A minibinder on a phage Cro-like repressor, one mutation at a time

The target is a Cro-like repressor from a phage of Lactobacillaceae, and the chain used here may be only one domain of it. Proteins of this family bind DNA and switch genes off.

Target sequence: MSFEVNLELIKTVRVKKGMSLTHMAEVLGLPSTDKYSRREKGEYRFRAVEIPAVAKELGIPYEKIFVSSLRKSKKESVSKHIHAQREEAVK

The binder is an 88-residue minibinder built from short helices.

Starting design: MRRRRRRRFSEAARALLEMFKSLYKHFDEEDALQIFLPIIRELAEEDKDDLRDFIRLAKRSGDKRAKKVIKEAIKEDKEIREIYEEVV

Here is the predicted structure of the unmutated complex.
């Protein structure tokens, strides 16, 4: 079983709390807002030390910050499988 | 008293231990290890000072589960073992 950071939850809570992308970049010590935005979109990984910092800033319980790939597959059904296959084909 | 702040542990290392404890409370041990082993590996690659502090904190806290994740990470990664041996 594999797990990943729940990016959808992070975005949803940030928006609900009215926190800006710039604020989050500052919290994580990132050099630009774009660096945070790319993480939240899944274009770049949150670094290991950034994960608890994001969860703490947003008030997300640590156990909720991670989601199983199987559980995500149940919600999003099919398209994740296809996308993962394509990404592996790109080196 | 503005010496270097090496006296304790980095804020990041403390947060990582707290996150690890939470994962063990809410996931099976095997799932918690699967979540946290990649985190430990990334620290070894990107944030070595924080990994050193995490190891020191885990040892001083006496948390058996944190010690177990470190032992599992050492089995899989020689670089992590070398870092571990630096701080023991």

Structures and effects alike are computed, not measured: each effect reported here rests on how a structure prediction model scores the interface.

In the starting model, helices 1 and 2 of the binder do most of the work. From helix 1, M19 reaches the target's I51, P52, Y62 and F66, while A15 and L16 rest against P52, A12 touches V49, and L23 touches F66. S22 and H26 sit near the target's E63. From helix 2, I35 meets the target's F3 and F66, I39 meets F66, and L43 meets A48. Around this greasy center lies a charged rim, where the binder's E42 and D47 pair with the target's R45 and R47. Each round below changes one or two binder residues and compares the result with the reference, meaning the best design so far.

Round 1 is D31Q+Q34A, both in helix 2. As a result of D31Q+Q34A, affinity toward the target is predicted to be neither gained nor lost, so the reference stays. D31 touches the target's F3, and Q31 still does. Q34 only grazes the target's M1 and S2, whereas A34 rests against F3. The binder's E42 loses its salt bridge with the target's R45. Small gains and losses may simply cancel here.

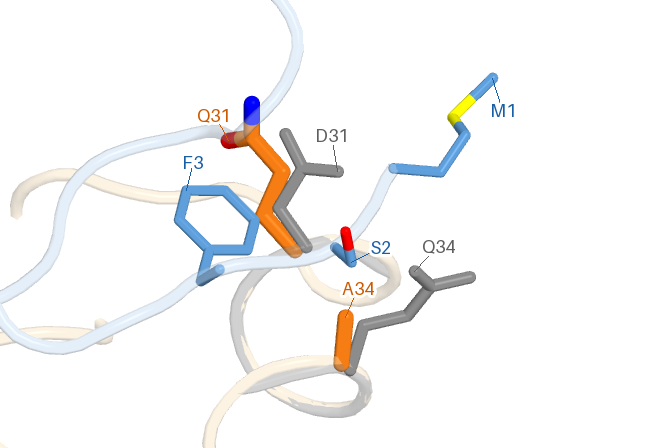
Close-up of D31Q+Q34A beside the target's M1, S2 and F3, with the old side chains gray, the new ones orange and the target's residues blue. These views use one predicted model apiece and draw its polar contacts as dashes; the discussion ignores those that don't recur across predictions.

Round 2 is M19D+E46D, in helices 1 and 2. M19D+E46D is predicted to be strongly unfavorable for binding, and the reference stays. M19 sits among the target's I51, P52, Y62 and F66, while E46 makes only a marginal approach to R47. With both mutations, the model no longer places the binder with any confidence, so there are no new contacts to read. A charged side chain among hydrophobic neighbors is a likely cause, though the pair is not separated.

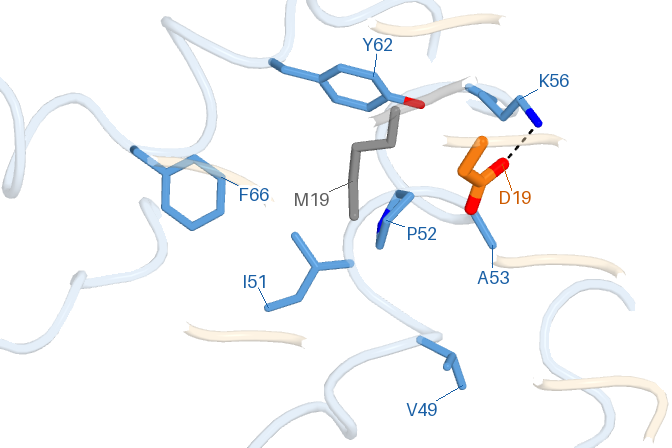
Close-up of M19D near the target's I51, P52, Y62 and F66.

Round 3 is I39M, in helix 2. For this binder, I39M is predicted to be binding-neutral, and the reference stays. I39 touches the target's F66; M39 touches A48 instead. Both side chains are hydrophobic and of similar size, which probably explains why the exchange costs nothing.

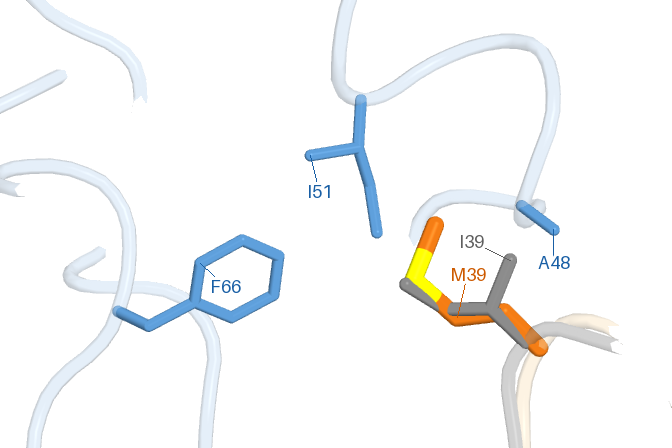
Close-up of I39M near the target's A48, I51 and F66.

Round 4 is M19R+I35P, in helices 1 and 2. As a result of M19R+I35P, affinity toward the target is predicted to be lost, by a large margin, and the reference stays. M19 contacts the target's I51, P52, Y62 and F66, and I35 contacts F3 and F66. After the change, the model gives no placement worth trusting. A charge in a greasy setting or a proline within a helix could each do this, and the round cannot say which.

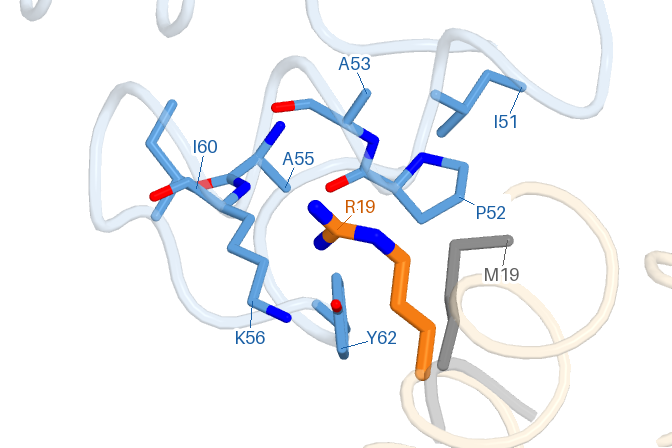
Close-up of M19R laid onto the earlier design's pose, near the target's I51, P52 and Y62.

Round 5 is L16F, in helix 1. L16F is predicted to be unfavorable for binding, and the reference stays. L16 lies against the target's P52. F16 keeps that contact and adds A48 and V49, but the binder's M19 loses its touch on I51. The bulkier ring may gain its own contacts at the expense of its neighbor's.

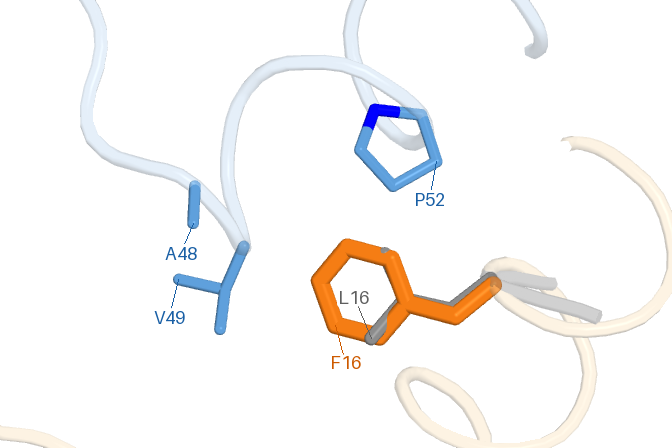
Close-up of L16F near the target's A48, V49 and P52, with the old binder laid onto the new pose.

Round 6 is L23V+V88Q, in helix 1 and at the very end of the chain. For this binder, L23V+V88Q is predicted to help binding, and the pair becomes the new reference. L23 touches the target's F66, and the smaller V23 still does. Residue 88 has no steady contact with the target before or after. The contacts therefore do not explain the gain, and it cannot be assigned to either mutation.

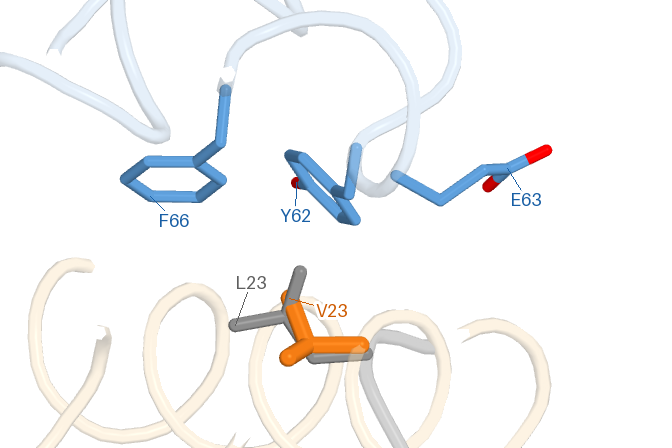
Close-up of L23V near the target's Y62, E63 and F66.

Round 7 is F27R, in the loop after helix 1. As a result of F27R, affinity toward the target is predicted to be neither gained nor lost, and the reference stays. F27 touches the target's F3 and E63. R27 gives up F3, stays against E63, and its side chain hydrogen-bonds to the backbone of E63 and F66. Elsewhere, the binder's P38 and I39 pick up F3 while D31 and Q34 let go of it, and L43 leaves A48. New polar contacts plausibly make up for the lost aromatic one.

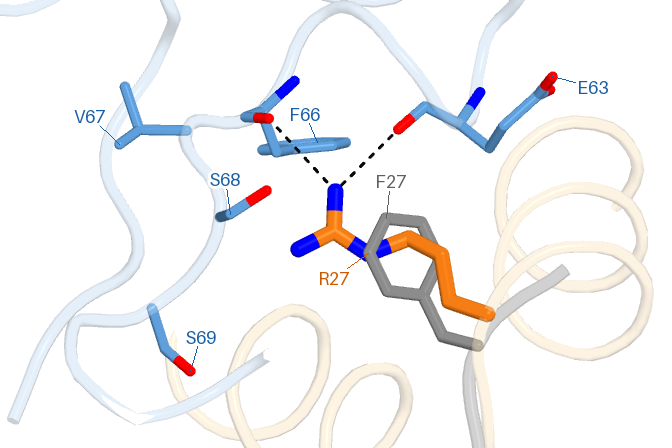
Close-up of F27R near the target's E63 and F66, with the old binder laid onto the new pose.

Round 8 is A15V+F27Y, in helix 1 and the loop after it. A15V+F27Y is predicted to be unfavorable for binding, and the reference stays. A15 touches the target's P52, and V15 adds Y62. Y27 keeps the contacts of F27 with F3 and E63, and its side chain adds hydrogen bonds to the backbone of E63 and F66. On paper, nothing is lost, so the contacts do not explain the result, nor does the round show which mutation is responsible.

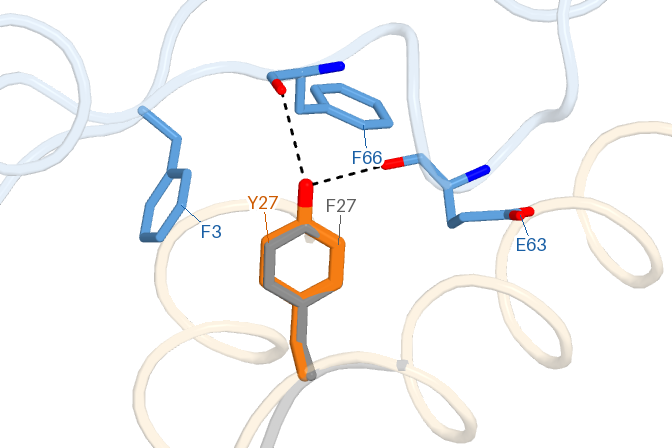
Close-up of F27Y near the target's F3, E63 and F66.

Round 9 is A12K, in helix 1. For this binder, A12K is predicted to be binding-neutral, and the reference stays. A12 touches the target's V49, and so does K12. The long, partly greasy lysine chain can probably keep that contact without burying its charge.

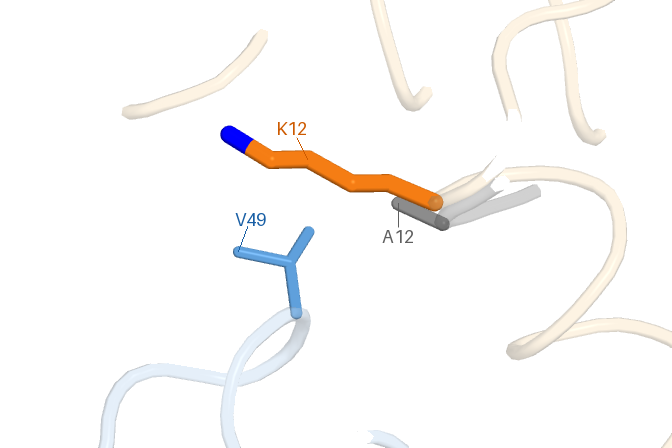
Close-up of A12K near the target's V49.

Round 10 is L16A, in helix 1. As a result of L16A, affinity toward the target is predicted to be lost, by a large margin, and the reference stays. L16 rests on the target's P52, but A16 has no steady contact with the target, and the binder's D50 also lets go of V49. Alanine is probably too short to fill the space leucine occupies.

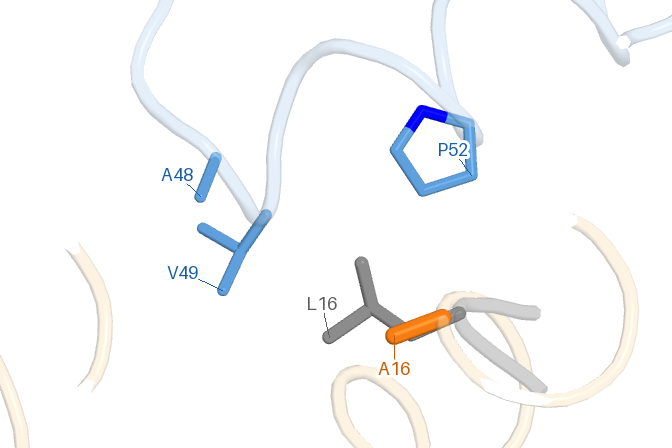
Close-up of L16A near the target's A48, V49 and P52.

Round 11 is I35P, in helix 2, this time alone. I35P is predicted to be strongly unfavorable for binding, and the reference stays. I35 touches the target's F3 and F66, and P35 still touches both, though the binder's D50 loses V49. The likely problem is the helix itself, since proline cannot supply the usual backbone hydrogen bond.

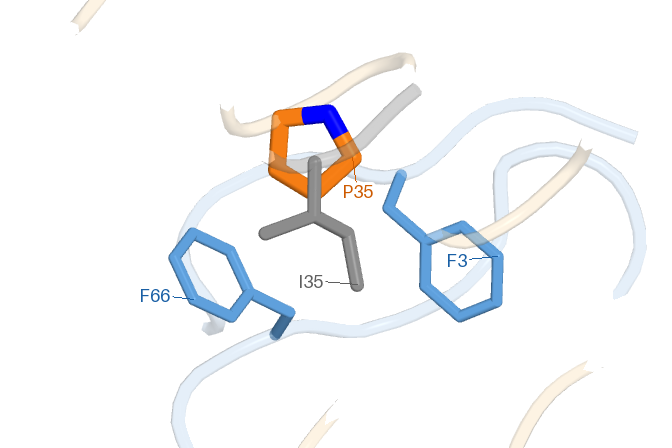
Close-up of I35P near the target's F3 and F66.

Round 12 is S22N+E46Q, in helices 1 and 2. For this binder, S22N+E46Q is predicted to hinder binding badly, and the reference stays. S22 touches the target's Y62 and hydrogen-bonds to E63, through both its backbone and its side chain. N22 keeps only Y62. E46 holds a salt bridge with the target's R47, which Q46 replaces with hydrogen bonds. Lost polar contacts and a lost charge pair both fit the result, but their shares are unknown.

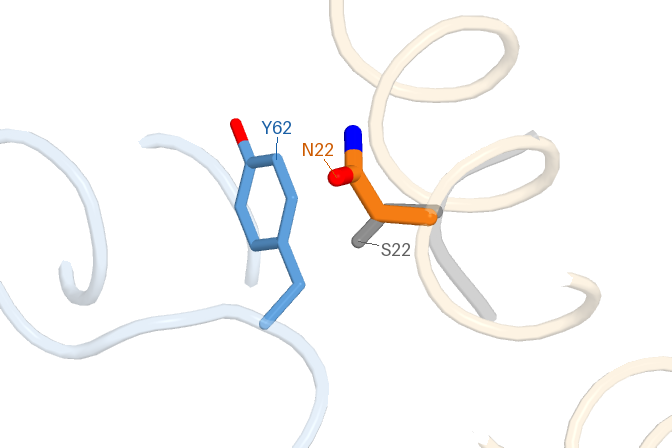
Close-up of S22N near the target's Y62, with the old binder laid onto the new pose.

Round 13 is I39F, in helix 2. As a result of I39F, affinity toward the target is predicted to be lost, and the reference stays. I39 touches the target's A48 and F66. F39 keeps both and adds I51, while the binder's L43 loses A48. The larger aromatic ring may crowd its neighbor.

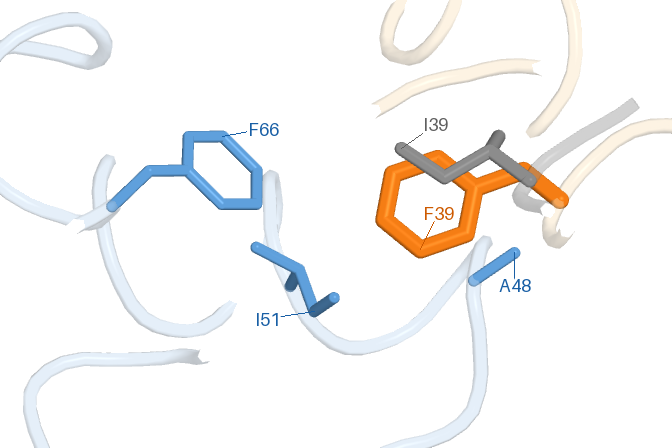
Close-up of I39F near the target's A48, I51 and F66.

Round 14 is E42D+R56M, in helices 2 and 3. E42D+R56M is predicted to be neutral for binding, and the reference stays. E42 touches the target's R47 and A48, and its side chain hydrogen-bonds to the backbone of A48. D42 trades all this for a salt bridge with R45. The binder's E46 takes up R47 and the backbone of A48, and I39 gains I51. Residue 56 has no steady target contact either way. One set of contacts seems to stand in for another.

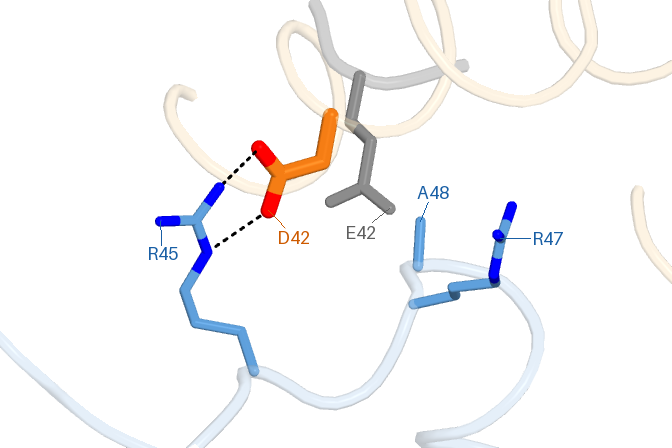
Close-up of E42D, from the round that also carries R56M, near the target's R45, R47 and A48.

Round 15 is E42D, in helix 2, without R56M. For this binder, E42D is predicted to help binding, and it joins the reference. E42 touches the target's R47 and A48. D42 gives up R47 but gains R45, including a salt bridge, and keeps both A48 and the hydrogen bond to its backbone. The added charge pair is a plausible reason. Set beside the previous round, this suggests that R56M cancels the benefit, though residue 56 itself has no target contact to explain how.

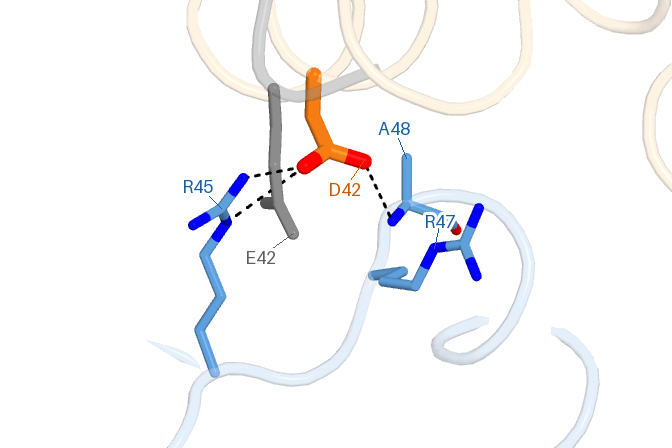
Close-up of E42D on its own near the target's R45, R47 and A48.

Round 16 is I83A, in helix 5. As a result of I83A, affinity toward the target is predicted to be lost, and the reference stays. Residue 83 has no steady target contact before or after. Yet the binder's D42 loses A48 and its backbone hydrogen bond, while I39 gains I51 and E46 gains a bond to the backbone of A48. Trimming a large hydrophobic side chain may loosen the binder's own packing.

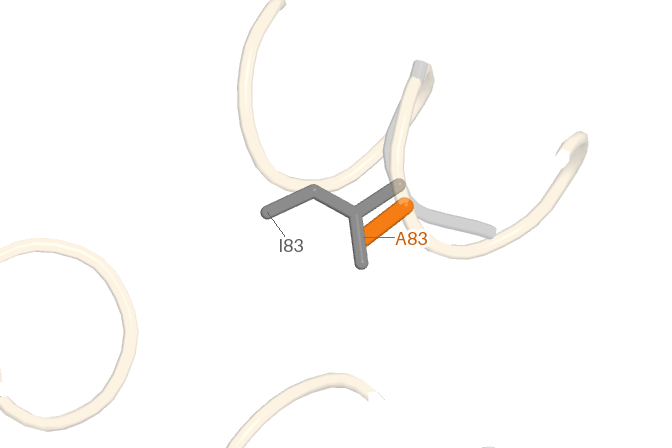
Close-up of I83A, with the old binder laid onto the new pose and no target residue close enough to be drawn.

Round 17 is D77N, in a loop. D77N is predicted to be neutral for binding, and the reference stays. Neither D77 nor N77 has a steady contact with the target, which fits the absence of an effect.

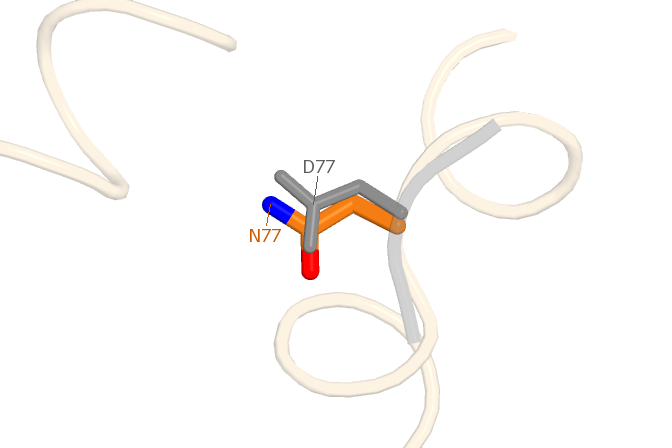
Close-up of D77N, with no target residue close enough to be drawn.

The best design overall is therefore the one from round 15, carrying L23V, E42D and V88Q. It is predicted to bind far better than the starting design.

Final design: MRRRRRRRFSEAARALLEMFKSVYKHFDEEDALQIFLPIIRDLAEEDKDDLRDFIRLAKRSGDKRAKKVIKEAIKEDKEIREIYEEVQ

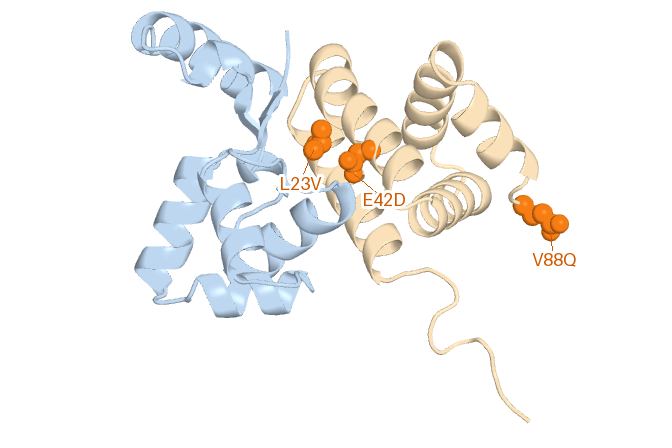
The whole final complex, with the target pale blue, the binder pale orange, and the changed side chains L23V, E42D and V88Q as orange spheres.

What does this target want from a binder? The predictions favor a hydrophobic ridge set against the target's F3, A48, V49, I51, P52, Y62 and F66. Position 16 does best with leucine: alanine is much worse, and phenylalanine is worse too. Position 39 accepts isoleucine or methionine but not phenylalanine. Position 35 should avoid proline and keep its helix. M19 is best left hydrophobic, although both charged replacements were tried only alongside other mutations. Valine at 23 works well, but only together with V88Q.

At the rim, the predictions favor acids facing the target's arginines. Aspartate at 42, paired with R45, is the clearest single gain. Keeping S22 near E63 and E46 near R47 looks prudent, though their replacements were never tested apart. Position 12 tolerates lysine and position 27 tolerates arginine, so these offer room for other needs. Finally, residues away from the interface deserve care: I83 seems to matter without touching the target, while D77 can change freely to asparagine.